# Mutating a minibinder against a HIT family protein

The target is a HIT family protein from Bacillaceae: MYQETCPYCNIHADEEQNVVFENETCYFIQKESEQQILQGSGLIIPKQHKQNVFELSDQEWMDSRELLAAAKERLDTKYSPDGYSVGWNTGRAGGQSIFHAHLHVIPRFKDEPLAGRGIRYWIKQEANRRN

The starting minibinder is: SMEEKLKRAEEIVEFLRREAGVEFEAKIRPIGEQVAVRIEVSLEDIEKMVKVVREKIFPGVKPKEYPSFLVFGDGEELQVRFDYVKRFVVIIIR

Co-folded model of the target and the binder:
Amino acid sequence: MYQETCPYCNIHADEEQNVVFENETCYFIQKESEQQILQGSGLIIPKQHKQNVFELSDQEWMDSRELLAAAKERLDTKYSPDGYSVGWNTGRAGGQSIFHAHLHVIPRFKDEPLAGRGIRYWIKQEANRRN
Amino acid sequence: SMEEKLKRAEEIVEFLRREAGVEFEAKIRPIGEQVAVRIEVSLEDIEKMVKVVREKIFPGVKPKEYPSFLVFGDGEELQVRFDYVKRFVVIIIR
């Protein structure tokens, strides 16, 4: 599927986006402007328009896992990160702002001011308690 | 260096104008550590530019084909992307 207004359906039109690898159904992309703060960070996205991770076909799921392994090997070689934050967000409440499924792949470094603080850090704050 | 990449971008743009015989405006800007060029042209002019890129910039190298895009130099320091539906060209210099 394809949606003309979706930025991830039309990835080659965005001059800030680089396709680093691809396989049959997925891309691993990196946005150049994000590299200054999140060095090596990128997204794994299906080529077809799927709203979220739960809409991926079995092939897209397996292809995304394959690219994740390839991305790790490249990023390990290029940046020697100390760890990774990897995750999907689904729905606006889950933090998804673009409704084309995308897996965040974020190298982490022990010299970050926020090193050791992962996906759950902010959402476990007492201020986030539901009424 | 960024200066070298910007100079190379200008040279590629001038080469395309001359060799394809096409007039266009090119928007050249640095993005991070790379330079991007954006050119909006007609479909007829895209075909002239594709011929030049295929024959003189990437001779003997197969481009990647997508439903509405043709991409030369995938994974290389110089990449040229052609969008046939929206009628523009993107050049990336890394």

All structures and effects on binding described here come from computation, not from experiment.

## Round 1: phenylalanine 88 to aspartate

Here, mutating binder phenylalanine 88 to aspartate lowers predicted binding. Phe88, on strand 6, rests against target Ala13, whereas the variant cannot be placed reliably. A carboxylate probably suits this nonpolar contact poorly. The starting design remains the current lead.

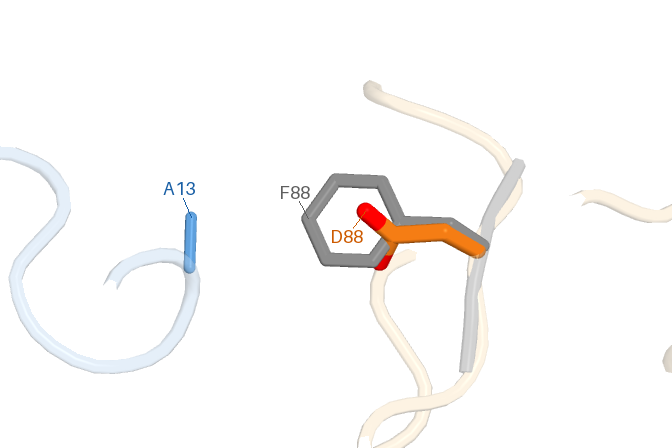
Phenylalanine 88 (gray) to aspartate (orange), overlaid on the earlier pose, with target Ala13 in blue. Here and below, any dashes link polar atoms that lie close in one sampled model; only those that persist from model to model count as bonds in the text.

## Round 2: isoleucine 31 to lysine

For isoleucine 31 to lysine, the predicted direction of binding is downward. Binder Ile31, on strand 1, lies against target Glu15, Glu16 and Glu32. Lysine yields no dependable complex despite these acidic neighbors, suggesting that shape matters more than charge here. Isoleucine stays.

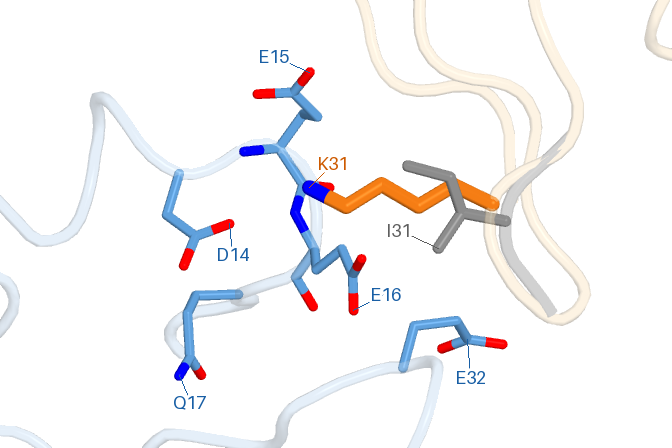
Isoleucine 31 to lysine, overlaid on the earlier pose, near target Glu15, Glu16 and Glu32.

## Round 3: phenylalanine 88 to tyrosine

When phenylalanine 88 to tyrosine is modeled, the complex is about as stable as before. Tyrosine loses the contact with target Ala13, and binder Phe69 leaves target Asn10. Set beside aspartate, this suggests that an uncharged ring matters more than touching Ala13. The current lead is unchanged.

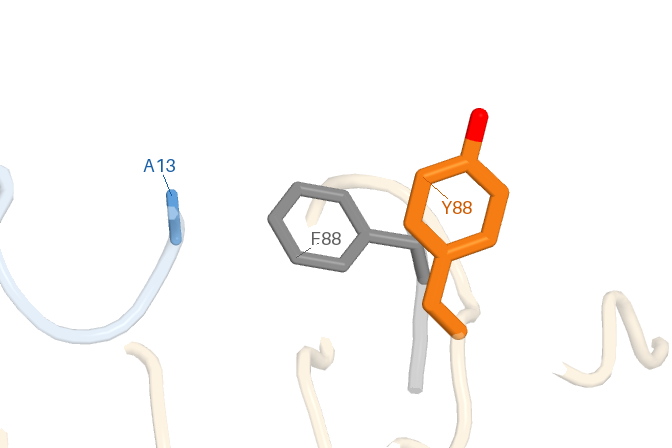
Phenylalanine 88 to tyrosine, beside target Ala13.

## Round 4: arginine 38 to methionine

Arginine 38 to methionine is predicted to be unfavorable. Binder Arg38, on strand 2, forms a salt bridge with target Glu15 and a hydrogen bond to the backbone of target Ala13. Methionine can supply neither, which may explain why its binding mode is uncertain. The mutation is dropped.

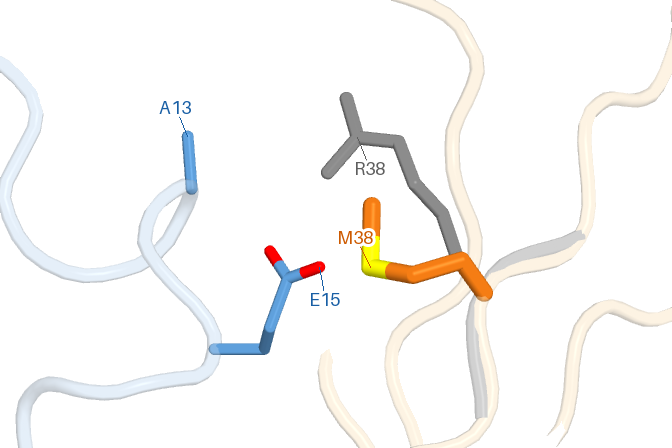
Arginine 38 to methionine, overlaid on the earlier pose, with target Ala13 and Glu15.

## Round 5: arginine 38 to glutamate

The arginine 38 to glutamate variant is predicted to engage the target less strongly than the current lead. Again no reliable arrangement emerges. Like methionine, glutamate lacks arginine's hydrogen-bond donors, and it would also bring negative charge toward target Glu15. Arginine stays.

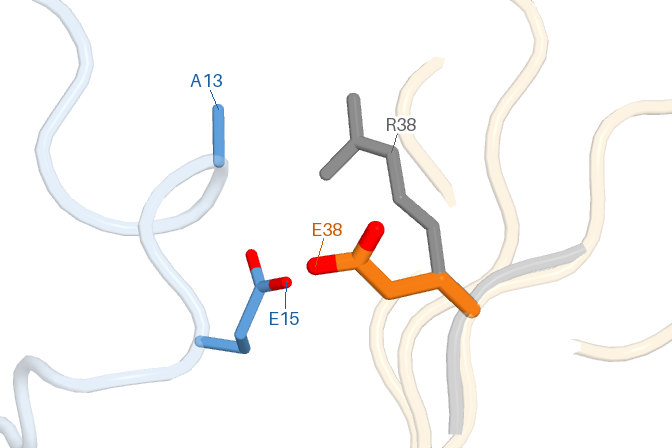
Arginine 38 to glutamate, overlaid on the earlier pose, with target Ala13 and Glu15.

## Round 6: glutamine 34 to arginine

Here glutamine 34 to arginine lowers predicted binding. Binder Gln34, on strand 2, hydrogen-bonds to target Asn18 and leans on target Glu32. The variant's placement is doubtful, but the longer, charged side chain may be hard to accommodate. Glutamine is retained.

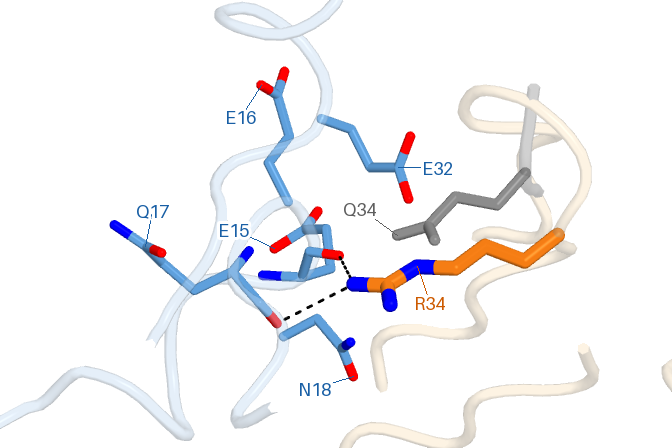
Glutamine 34 to arginine, near target Glu15, Asn18 and Glu32.

## Round 7: serine 68 to histidine

For serine 68 to histidine, predicted binding moves sharply upward. Binder Ser68, in a loop, makes no lasting contact, while histidine reaches target Tyr2. Its ring probably offers the tyrosine a packing surface that serine is too small to provide. This variant becomes the current lead.

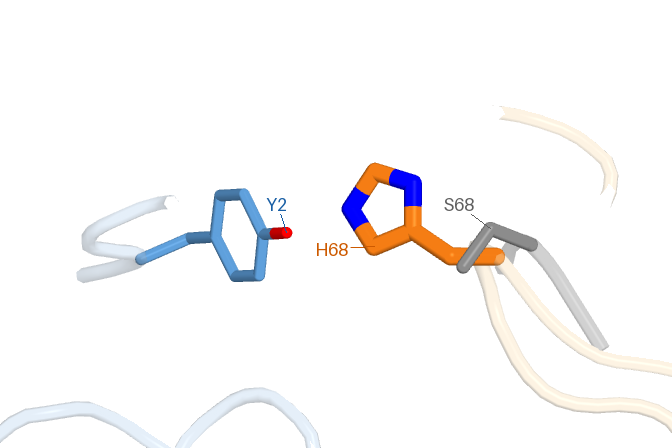
Serine 68 to histidine, beside target Tyr2.

## Round 8: arginine 94 to lysine

When arginine 94 to lysine is modeled, the complex is greatly destabilized. Arg94, the binder's last residue, only grazes target Asn18, yet the lysine variant has no trustworthy placement. So faint a contact does not explain the loss. Arginine is kept.

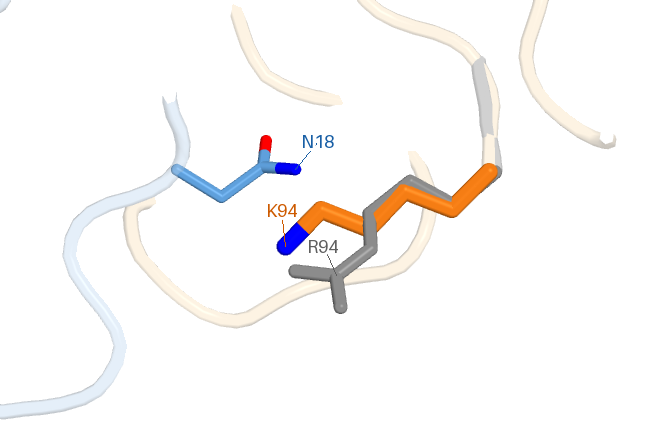
Arginine 94 to lysine, overlaid on the earlier pose, near target Asn18.

## Round 9: arginine 81 to glutamine

Arginine 81 to glutamine is computed to be highly unfavorable. From strand 5, binder Arg81 lies against target His12 and hydrogen-bonds to the target backbone at His12, Asp14 and Gln17. With glutamine, the binder sits differently and bonds to the backbone of target Glu22 instead. The shorter amide apparently cannot sustain the network, and the mutation is discarded.

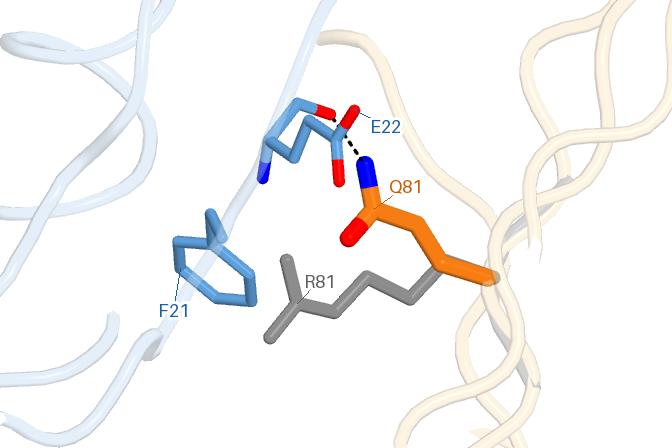
Arginine 81 to glutamine, with the old binder overlaid on the new pose, near target Phe21 and Glu22.

## Round 10: glycine 75 to proline

The glycine 75 to proline variant is expected to engage the target more strongly than the current lead. Binder Gly75, in a loop, has no consistent partner, while proline presses against target Asn18. Salt bridges appear from binder Glu76 to target Arg74 and from binder Arg94 to target Glu32, and binder Asp74 no longer sits near the like-charged target Glu22. Proline may encourage this by restricting the loop's shape. It joins His68 in the current lead.

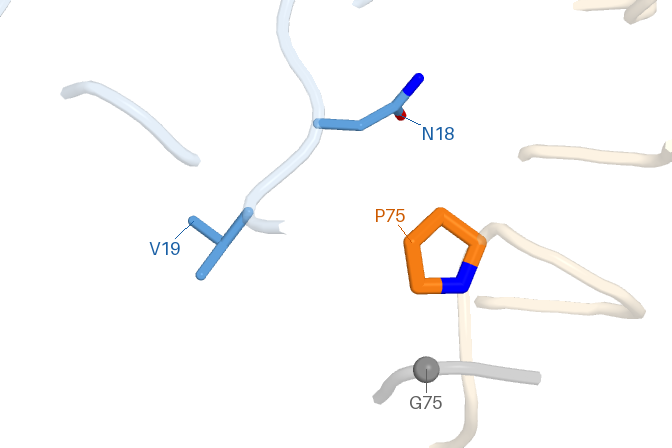
Glycine 75 to proline, with the old binder overlaid on the new pose, near target Asn18 and Val19.

## Round 11: arginine 81 to lysine

Here arginine 81 to lysine greatly lowers predicted binding. Lysine keeps the packing and backbone bond with target His12, but loses arginine's hydrogen bonds to target Asp14, Gln17 and Asn18. Together with glutamine, this suggests that the site needs arginine's long reach and broad fan of donors, beyond charge alone. Arginine stays.

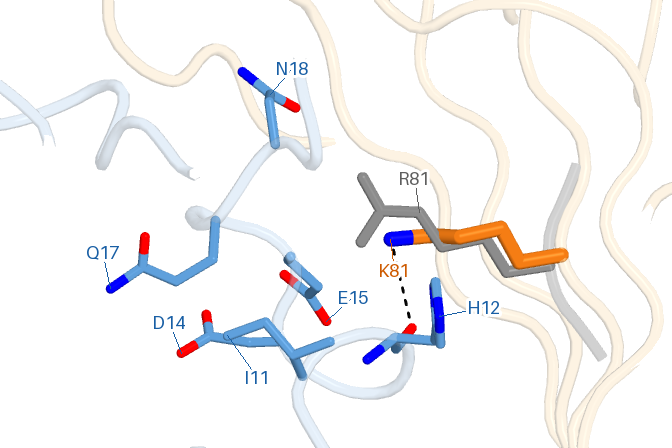
Arginine 81 to lysine, with target His12, Asp14, Gln17 and Asn18.

## Round 12: aspartate 83 to alanine

For aspartate 83 to alanine, the computed direction of binding is steeply upward. Binder Asp83, on strand 5, hardly meets target Ala13, whereas alanine settles against it. Binder Val85 gains contacts with target Tyr2 and Glu4, although binder Arg38 and Arg81 lose their backbone bonds to target Ala13 and His12, respectively. Removing a charge beside a methyl group probably lowers the cost of shedding water. Ala83 enters the current lead.

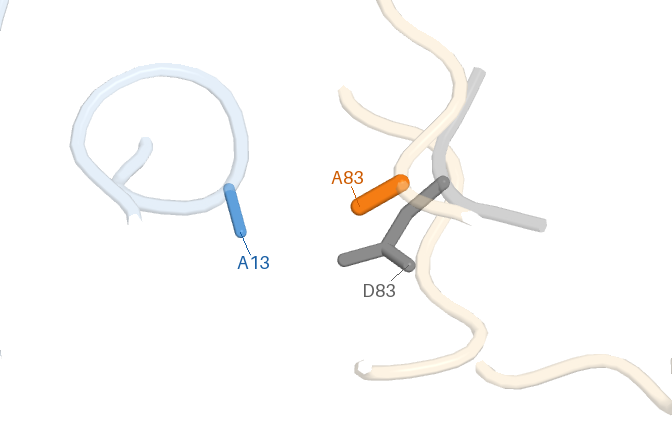
Aspartate 83 to alanine, beside target Ala13.

## Round 13: isoleucine 31 to valine

When isoleucine 31 to valine is modeled, the complex is strongly destabilized. Binder Ile31 now touches target Glu15, Glu16, Glu32 and Ser33. Valine is just one carbon smaller, yet leaves the binding mode unresolved. As with lysine, the likely cause is the loss of isoleucine's particular fit. The current lead stands.

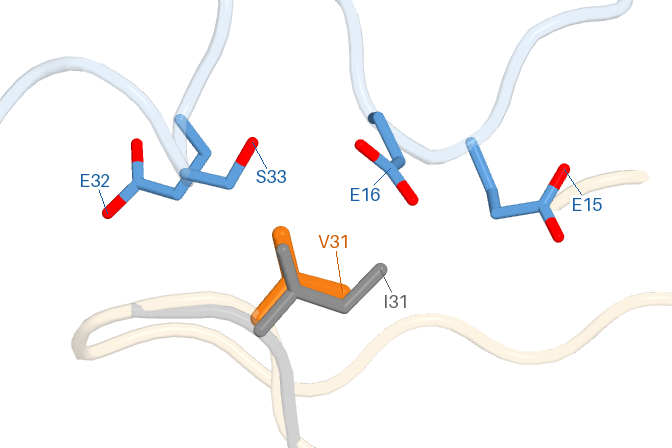
Isoleucine 31 to valine, overlaid on the earlier pose, with target Glu15, Glu16, Glu32 and Ser33.

## Round 14: glutamine 34 to glycine

Glutamine 34 to glycine has essentially no predicted effect. Glycine gives up the contacts with target Asn18 and Glu32. Among other shifts, binder Arg38 regains its bond to target Ala13 and binder Phe69 meets target Tyr2, perhaps compensating. Glutamine thus seems dispensable, so arginine's earlier penalty probably reflects what it adds. The mutation is not carried forward.

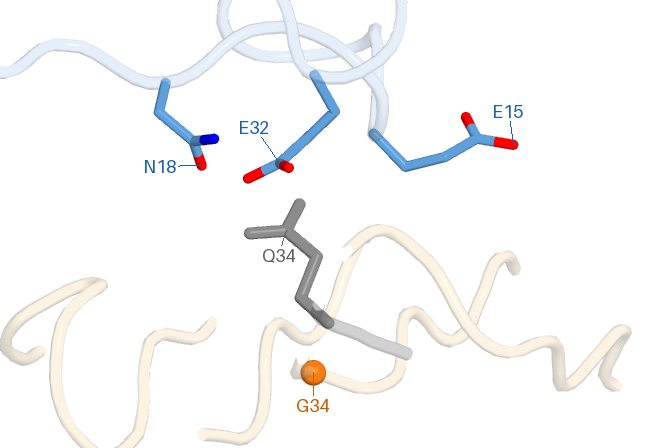
Glutamine 34 to glycine, near target Glu15, Asn18 and Glu32.

## Round 15: tyrosine 66 to phenylalanine

The tyrosine 66 to phenylalanine variant is predicted to engage the target far less strongly than the current lead. On binder strand 3, either ring lies against target His12 and Tyr27, but only tyrosine touches and hydrogen-bonds to target Glu22. That points to the hydroxyl as the important difference. Tyrosine is retained.

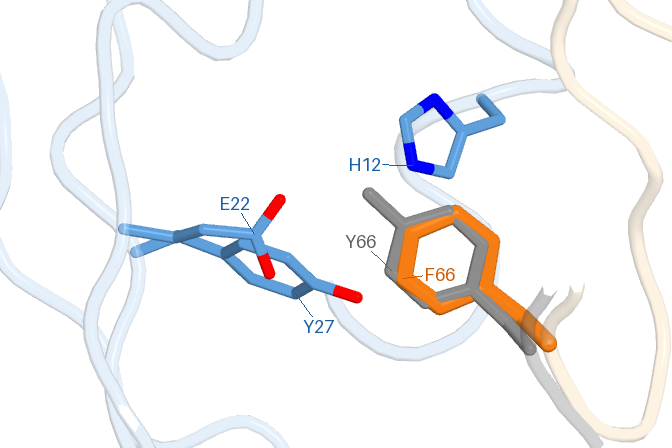
Tyrosine 66 to phenylalanine, with target His12, Glu22 and Tyr27.

## Round 16: phenylalanine 69 to tryptophan

Here phenylalanine 69 to tryptophan sharply lowers predicted binding. On binder strand 4, the new ring still meets target His12 but trades target Asn10 for Ala13. Binder Ala83 loses its own contact with that alanine, and binder Tyr66 its packing against target Glu22. The larger ring may crowd its neighbors, and phenylalanine stays.

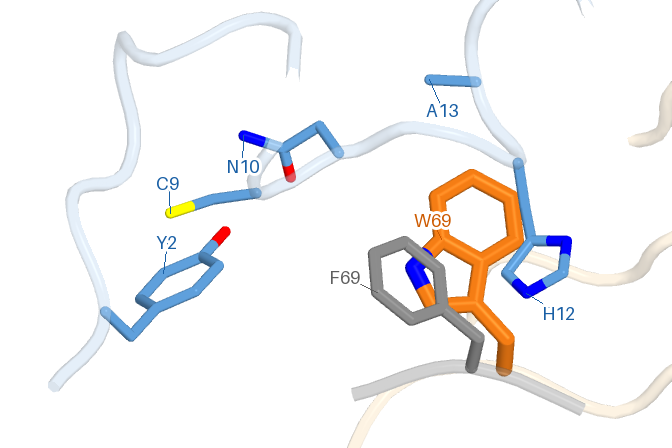
Phenylalanine 69 to tryptophan, near target Asn10, His12 and Ala13.

## What this target wants from a binder

The best design combines serine 68 to histidine, glycine 75 to proline and aspartate 83 to alanine. Its predicted binding is far better than the starting design's, and its interface is modeled with confidence.

Its sequence is: SMEEKLKRAEEIVEFLRREAGVEFEAKIRPIGEQVAVRIEVSLEDIEKMVKVVREKIFPGVKPKEYPHFLVFGDPEELQVRFAYVKRFVVIIIR

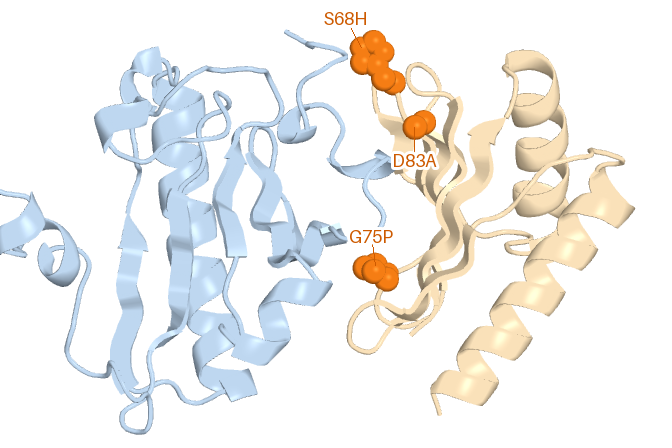
The final complex, with the target pale blue, the binder pale orange, and binder His68, Pro75 and Ala83 as orange spheres.

The predictions favor a binder whose strands cover the target from Asn10 to Asn18. Binder Arg81 supplies hydrogen bonds to that stretch, Phe69 a suitably sized ring against target His12, and Tyr66 a hydroxyl for target Glu22. Around target Glu15, they favor isoleucine at binder position 31 and arginine at 38.

They also reward histidine at binder position 68 against target Tyr2, proline at 75 against target Asn18, and a small nonpolar side chain at 83 against target Ala13. Arginine is preferred at 94, where it ends up paired with target Glu32. Binder position 34 tolerates glycine, and 88 tolerates tyrosine.

The predictions argue against aspartate at binder positions 83 and 88, methionine or glutamate at 38, and adding positive charge at 31 or 34 merely because the target is acidic there. They also warn against trusting conservative mutations: valine at 31, phenylalanine at 66, tryptophan at 69 and lysine at 81 or 94 each carry a large computed cost.